The target, a phage family protein from Oscillospiraceae: MGLERRIYRFVDSGSDPIGIFISRLEPKMQQKIRTQIKVLTAPQCSFQPPLVKAFRLDRYKGFYELRIRLRQMVRIIFYINTEGDIVLLHGFVKRHERATEQALETARARKLALASGTAGITKLDFISGGDFDAKTL

The starting binder, a nanobody (VHH): QVQLVESGGGLVQPGGSLRLSCAASGSRISILLAGWYRQAPGEQRESVASMVFGDETAYADSVKGRFTISRDNAKNTVALQMNSLKPEDTAVYYCHAFIERRGSIRDYWGQGTQVTVSS

Modelled complex:
């Protein structure tokens, strides 16, 4: 049995775009997102359908999409860092195929900002009830 | 003390049907992601069907349209309805699930149930 993967989220200059995005969704969607993110922490979880999509194009190789469906199609783009931990980059509601490419461009820019040191990450902690803490600035 | 127990395997003629069931035991558990895998003698274990509970499913190409994974009305049970069975479906079928209990998530495997499709 391996250790659970750690999960981080992108933050920039005190902004928490993942936390803000999730906080604006309906409570049932927030709970479903929390539950599916917890599954990603299990070391035996493969990043494959139906939970996750991996992107094939070279420009987006190494990016993954967590897929959550309720009344809306919510997507969260992430990558795996060199330590094997999950880094959440961008969340969006998918309304058409162009939304995914736009989201991937945002996620790619955020990953580059992490690599250059102009942005950071913060740990995504799960407390009883599954809080998405937008207060981390 | 979470256990997965498969049932419903057996011998069936080509074209027949079987329904496999996988029951998760344990108090206050939630199945989050579950699937069925199979392994024939001399082969690697392969994914057959998987489901995010209350959400989407995925199937191996070789079983699409013939197999259906579902959440049984029975509590904490995952089923695989297998129709139009072929000899190449002969294998030991395993249930695999990610289960939350007391705030922790772990994966579990069942012991397997034999499915034999033969004339």
């Amino acid at each position: 049995m391996g250790l659970e993967r750690r999960i981080y989220r992108f933050v920039d200059s005190g902004s928490d775009p993942i936390g803000i995005f999730i906080s604006r969704l309906e409570p049932k969607m927030q709970q479903k997102i929390r539950t599916q993110i917890k599954v990603l922490t299990a070391p035996q979880c493969s990043f494959q359908p139906p939970l996750v999509k991996a992107f094939r194009l070279d420009r987006y190789k190494g990016f993954y999409e967590l897929r959550i469906r309720l009344r809306q199609m919510v997507r969260i783009i992430f990558y795996i860092n060199t330590e094997g931990d999950i880094v959440l980059l961008h969340g969006f509601v998918k309304r058409h195929e162009r939304a995914t490419e736009q989201a991937l461009e945002t996620a790619r820019a955020r990953k580059l900002a992490l690599a250059s040191g102009t942005a950071g990450i913060t740990k995504l902690d799960f407390i009883s009830g599954g809080d998405f803490d937008a207060k981390t600035l | 003390q979470v256990q997965l127990v498969e049932s419903g395997g057996g011998l069936v003629q080509p074209g027949g049907s079987l329904r496999l069931s996988c029951a998760a035991s344990g108090s206050r558990i939630s199945i989050l992601l579950a699937g069925w895998y199979r392994q024939a003698p001399g082969e690697q274990r392969e994914s057959v069907a998987s489901m995010v509970f209350g959400d989407e499913t995925a199937y191996a190409d070789s079983v699409k349209g013939r197999f259906t994974i579902s959440r049984d009305n029975a509590k904490n049970t995952v089923a695989l309805q297998m129709n139009s069975l072929k000899p190449e479906d002969t294998a030991v079928y395993y249930c695999h699930a990610f289960i939350e209990r007391r705030g922790s998530i772990r994966d579990y495997w069942g012991q397997g149930t034999q499915v034999t499709v033969s004339s």

The site combines a helical surface of the target (K32, T35, Q36, K38, V39), a loop (A42, Q44, C45, Q48, P49, P50, L51), the strand residue R69 and the N-terminal M1 and E4. At the outset, the binder's CDR1 lies against the helix, CDR2 spans from K32 to the prolines and R69, and CDR3 covers the stretch from K38 to C45. Residues are numbered sequentially along each chain, not by an antibody scheme. All structures and binding outcomes here are computational predictions, not measurements. Each variant carries substitutions in the binder and is compared with the template, the best design up to that point.

The first variant, A58I with R106M, is predicted to be very harmful. In the template, A58 of CDR2 rests on the target's P49 and P50, while R106 of CDR3 has no steady partner. The variant has no reliable pose. A branched isoleucine may fit poorly against the rigid proline rings, although the methionine could also contribute.

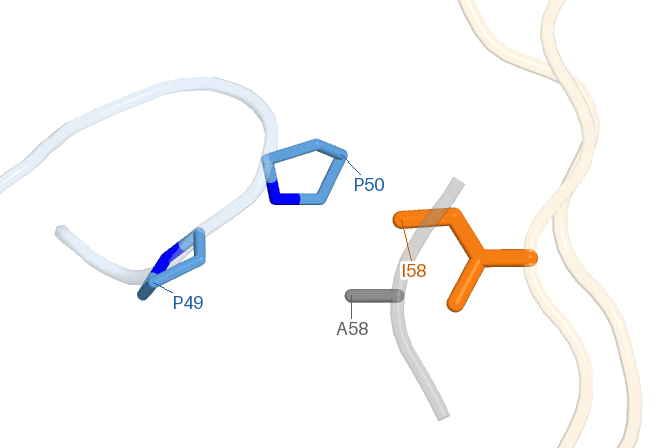
A58I beside the target's P49 and P50, with the old side chain gray, the new one orange and target residues blue. The close-ups each come from a single predicted structure, whose polar contacts are dashed; the description keeps to bonds found in a majority of the models.

Combining V52F with F98L is computed to be strongly unfavorable. V52 in CDR2 ordinarily packs against the target's Q36, P50 and L51, and F98 in CDR3 covers its V39, A42, Q44 and C45. Enlarging one hydrophobic side chain while shrinking the other leaves no dependable binding geometry, and either change could be responsible.

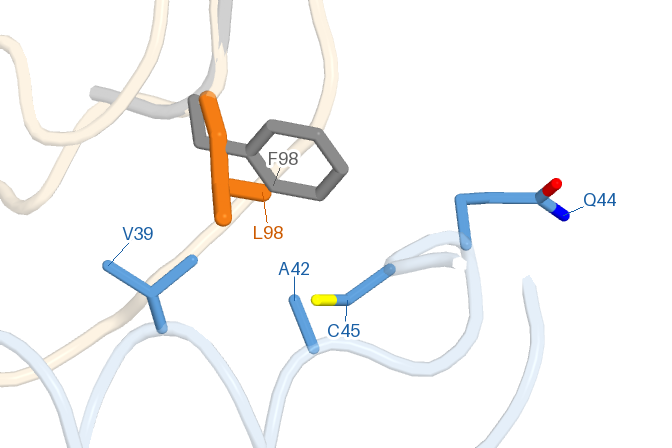
F98L with the target's V39, A42, Q44 and C45, the variant overlaid on the earlier pose.

S50R with E56D, both in CDR2, is predicted to be helpful. Where serine only grazes the target's prolines, R50 lies against Q48 and hydrogen-bonds to it and to the P49 backbone. The shorter D56 settles against the target's R69, which glutamate only brushes. Elsewhere, the binder's G103 gains a backbone hydrogen bond to K38, and its G54 loses one to K32. Either new side chain could explain the gain, and the pair becomes the template.

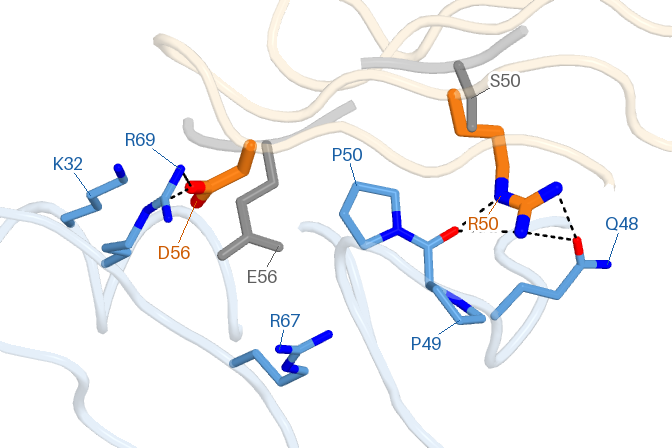
E56D and S50R with the target's K32, Q48, P49, P50, R67 and R69.

The pairing of F53Q and A58D is computed to be unfavorable. Q53 forms a hydrogen bond to the target's T35, whereas phenylalanine only skims K32, but D58 gives up most of alanine's contact with the prolines. The binder shifts, losing the packing of R50 on Q48 and of I105 on V39, along with the G103 hydrogen bond. These losses apparently outweigh the new bond and L33's regained contact with V39.

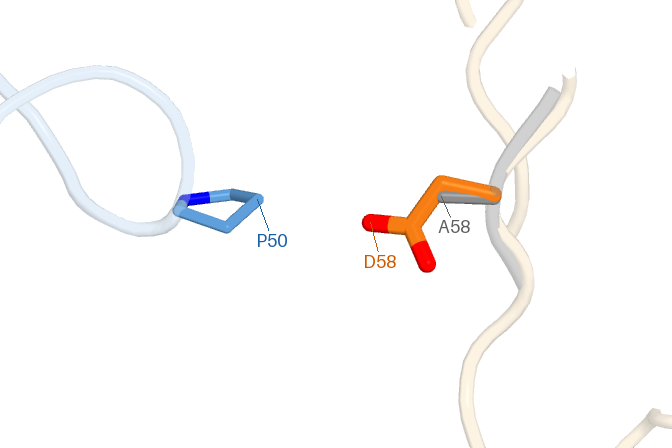
A58D near the target's P50, with the old binder superposed on the new pose.

Reverting R50S together with F98L is predicted to be severely harmful. The changes remove arginine's hydrogen bonds to the target loop and the aromatic ring over V39 and its neighbors, and no convincing pose remains. F98L has now accompanied this result with different partners, which casts suspicion on the leucine.

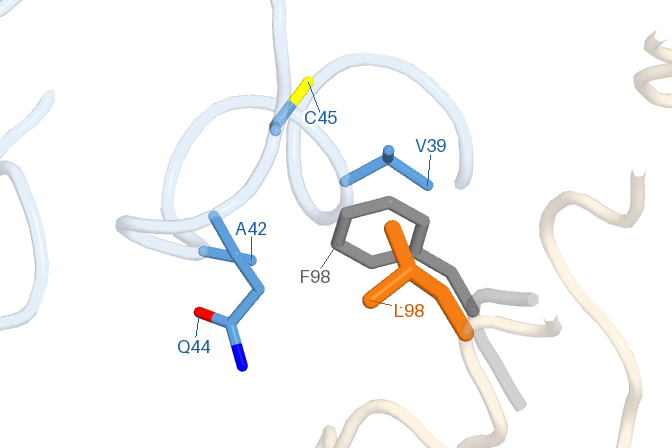
F98L facing the target's V39, A42, Q44 and C45.

F98D and I105L, both in CDR3, are together computed to be highly unfavorable. I105 in the template lies against the target's K38 and V39, next to the patch under F98, but the variant cannot be placed with confidence. Leucine is a conservative replacement, so the likelier cause is aspartate, which would put a small charged group on a largely nonpolar surface.

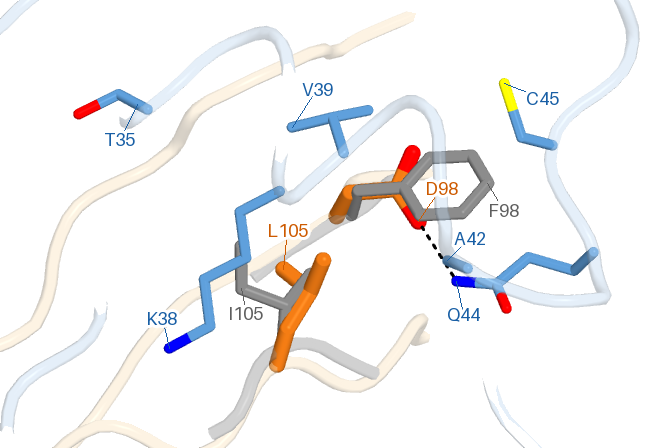
F98D and I105L with the target's T35, K38, V39, A42, Q44 and C45.

R50S with I105V is computed to be favorable. Serine surrenders arginine's hydrogen bonds, while V105 keeps contact with the target's K38 and trades V39 for A42. The binder's L33, V52 and E100 gain packing on V39, Q36 and K38, respectively, suggesting that the smaller side chains let it sit more snugly on the helix. Arginine at 50 is evidently dispensable. The new template differs from the start only by E56D and I105V.

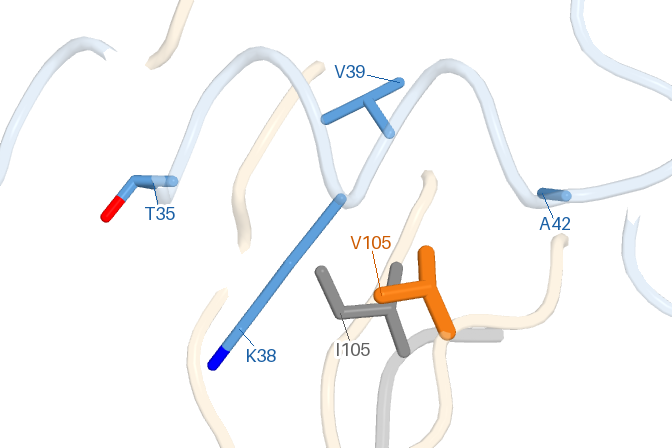
I105V among the target's T35, K38, V39 and A42.

A58D combined with S104R is predicted to be harmful. D58 keeps the target's P50 but loses P49, and R104 in CDR3 comes no more than marginally into contact with E4, just like serine. As the pose shifts, the salt bridge to the target's K32 passes from D55 to D56, and both F98 and D107 leave Q44. The seemingly complementary arginine gains no salt bridge to offset this.

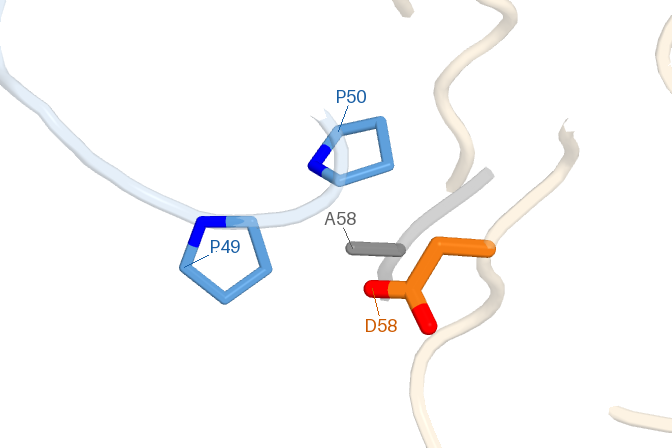
A58D alongside the target's P49 and P50.

Introducing D56I and A58V is computed to be very unfavorable. The first removes a negative charge near the target's R69, and the second replaces the methyl group on P49 and P50 with a branched side chain. No trustworthy pose emerges. The resemblance to the A58I variant suggests that branching next to the backbone suits position 58 poorly, though neither substitution is tested alone.

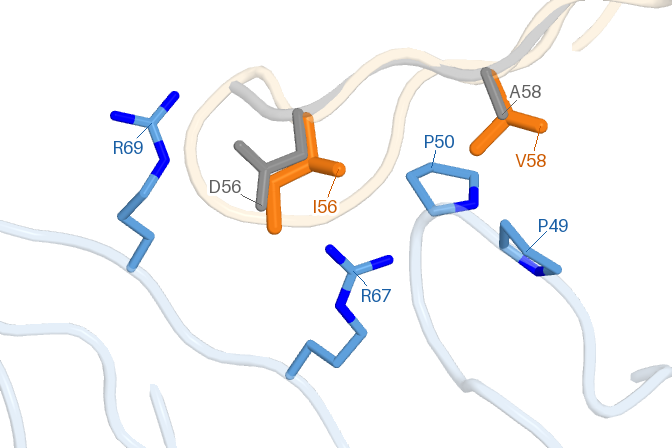
D56I and A58V with the target's P49, P50, R67 and R69, the variant overlaid on the earlier pose.

For S50R with A58G, the computed effect is unfavorable. R50 again hydrogen-bonds to the target's P49 backbone, this time without engaging Q48. Glycine retains only a glancing contact with P50, and the binder moves. Position 58 seems to need some side chain to rest on the prolines.

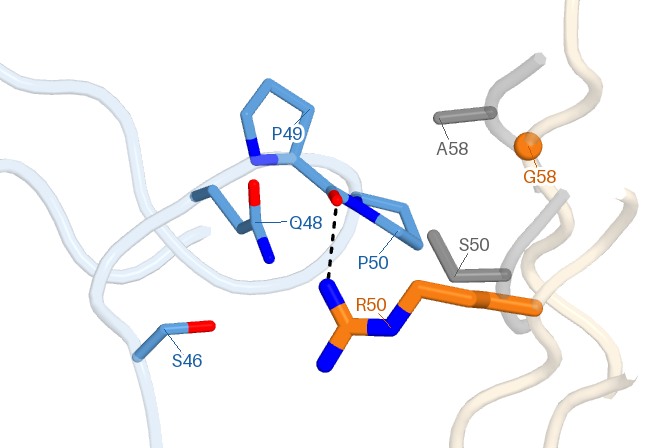
S50R and A58G near the target's S46, Q48, P49 and P50.

D55G together with A58D is predicted to be helpful. Glycine forfeits the CDR2 salt bridge to the target's K32, and V105 loses contact with A42, yet D58 now packs on both P49 and P50, as it did not in earlier variants. The contacts alone do not explain the improvement. Glycine may give the loop freedom to accommodate D58, or removing D55 may ease the crowding of negative charges in CDR2. Both substitutions enter the template.

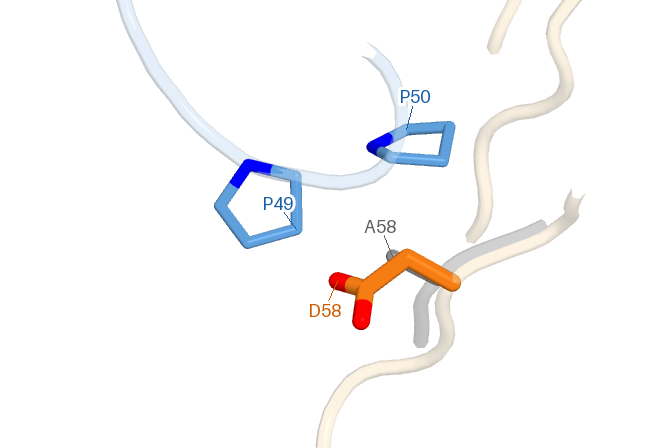
A58D with the target's P49 and P50.

D56Y with D107R is computed to be strongly unfavorable. Tyrosine spreads over the target's R67, I68 and R69 and hydrogen-bonds to R75, but sacrifices the salt bridge that D56 makes with R69 in this template. R107 in CDR3 touches Q44, as aspartate does. Meanwhile, the binder's L32 loses T35 and its L33 loses P50. The wider local contact appears to be poor compensation for the lost ion pair and CDR1 packing.

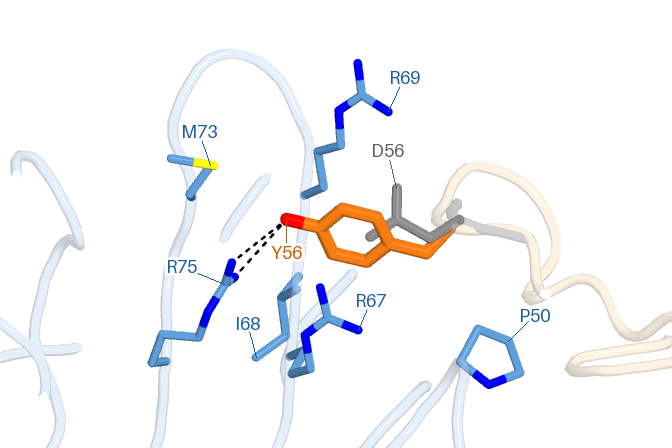
D56Y amid the target's P50, R67, I68, R69, M73 and R75.

The combination of V105F and D107S is predicted to be very harmful. Phenylalanine extends valine's contact with the target's K38 to T35 and V39, while serine scarcely reaches Q44. The binder's E100 loses its salt bridge to K38, and V52 leaves Q36. The ring may disturb the fit against the helix, although the weakened Q44 contact could matter too.

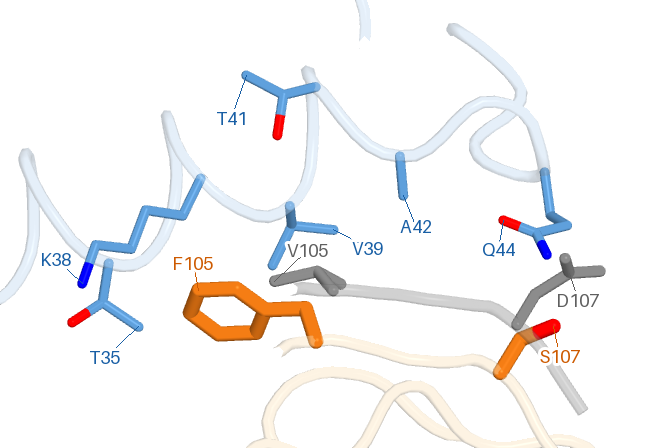
V105F and D107S with the target's T35, K38, V39, T41, A42 and Q44.

F98L paired with S104R is computed to be highly unfavorable. In this template S104 hydrogen-bonds to the target's E4, so both substitutions replace working side chains, and the pose becomes uncertain. Since S104R earlier allowed a defined pose and F98L never has, leucine probably covers the patch from V39 to C45 inadequately.

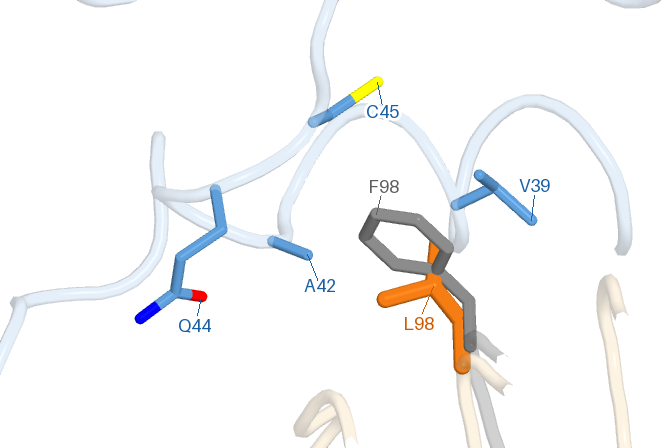
F98L next to the target's V39, A42, Q44 and C45.

G55A with F98W is predicted to do severe harm. Alanine adds packing on the target's K32, and tryptophan covers the same residues as phenylalanine. However, D56 no longer packs on R69, nor D107 on Q44. The larger ring may displace its CDR3 neighbor, or the added methyl group may constrain CDR2.

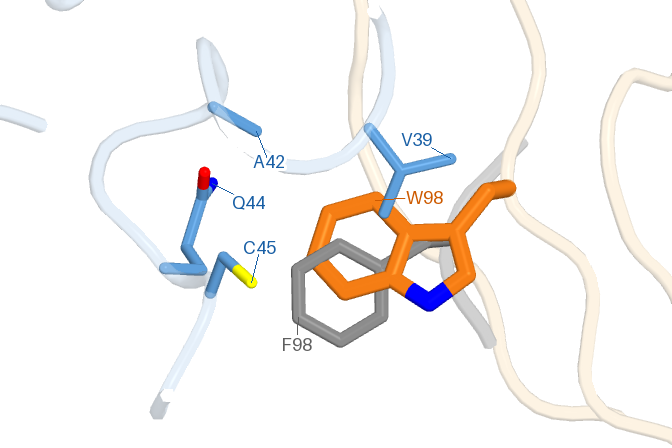
F98W against the target's V39, A42, Q44 and C45.

Replacing both CDR2 glycines, through G54L and G55M, is computed to be very unfavorable. Position 54 loses the backbone hydrogen bond to the target's K32 that this template has, and leucine finds no stable partner, while M55 reaches L70. In the shifted pose D56 pairs with K32, but L33 leaves P50, and V52 leaves both P50 and L51. The glycines plausibly permit a loop shape that keeps this hydrophobic cluster seated.

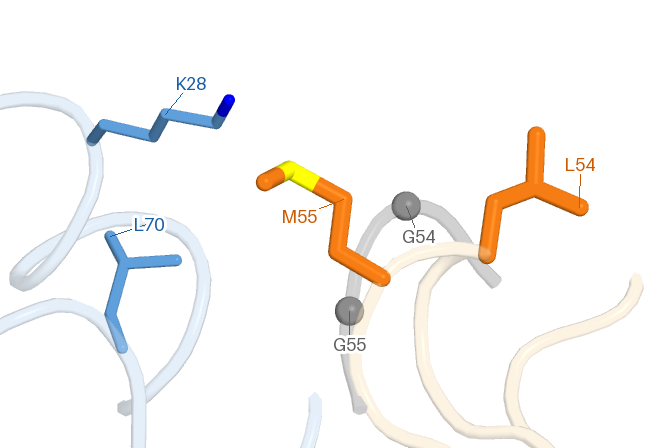
G54L and G55M with the target's K28 and L70, the old binder superposed on the new pose.

G55E with D58M is predicted to be strongly harmful. Despite its charge, glutamate makes only a faint contact with the target's K32, as glycine does, and methionine occupies P49 and P50 in place of aspartate. The contacts offer no clear explanation, though a loss of backbone freedom at 55 is one possibility.

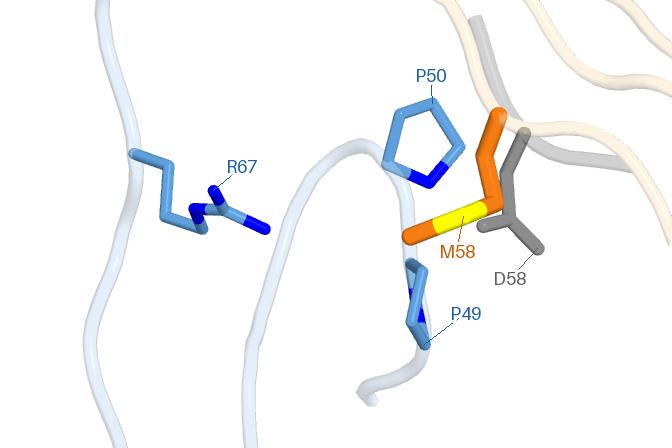
D58M with the target's P49, P50 and R67.

L32Y with G55R is computed to be strongly unfavorable. Tyrosine in CDR1 keeps leucine's contacts with the target's T35 and V39, while R55 has no lasting contact. D56 stops packing on R69 and forms a salt bridge with K32. Arginine may be unwelcome near that lysine, but the tyrosine's share of the effect is unknown.

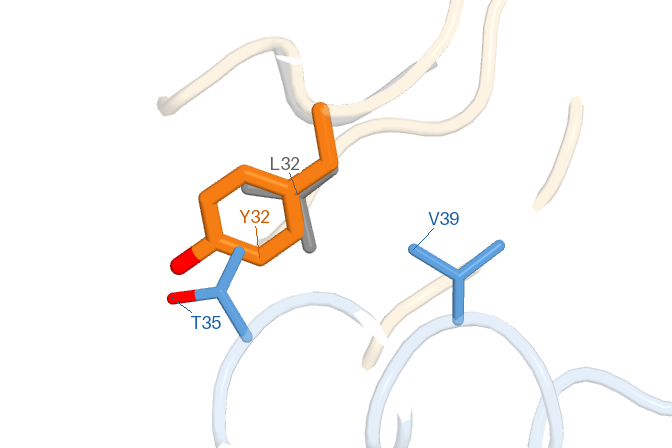
L32Y beside the target's T35 and V39.

The best design overall carries D55G, E56D, A58D and I105V. It has a confidently modelled interface and is predicted to bind far better than the starting nanobody.

Its sequence: QVQLVESGGGLVQPGGSLRLSCAASGSRISILLAGWYRQAPGEQRESVASMVFGGDTDYADSVKGRFTISRDNAKNTVALQMNSLKPEDTAVYYCHAFIERRGSVRDYWGQGTQVTVSS

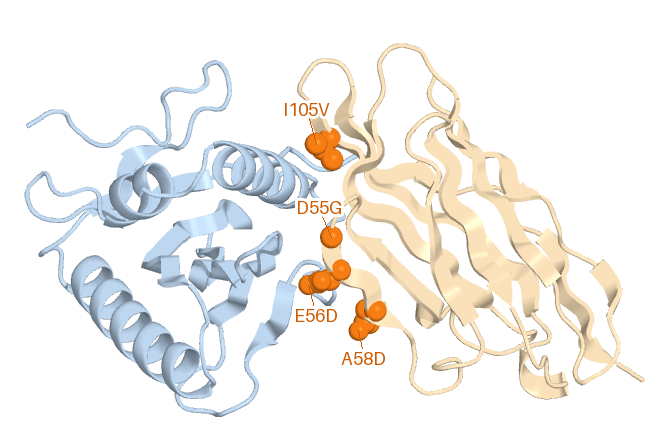
The final complex, with the target pale blue, the binder pale orange and the side chains that differ from the start as orange spheres.

Against this target, the predictions favor closely fitted hydrophobic side chains bordered by specific polar contacts. The clearest preference is for F98 on the target's V39, A42, Q44 and C45, as every variant with leucine, aspartate or tryptophan there fares much worse. The binder's L32 covers T35 and V39, L33 meets P50, and V52 fits among Q36, P50 and L51. Position 105 appears best served by a compact valine against K38. Around these, the favored design pairs D56 with the target's R69 and E100 with K38, while S104 hydrogen-bonds to E4 and D107 rests on Q44.

In CDR2, the predictions favor glycine at 54, whose backbone bonds to the target's K32, and at 55. Position 58 suits a short side chain on P49 and P50: alanine, or aspartate when G55 accompanies it. They discourage glycine, valine, isoleucine or methionine at 58, loss of the acid at 56, and added bulk at 52, 54, 55 or 105. Because the substitutions all come in pairs, these individual preferences remain inferences. Throughout, an added contact is a poor guide to predicted binding when it comes at the expense of the fit elsewhere.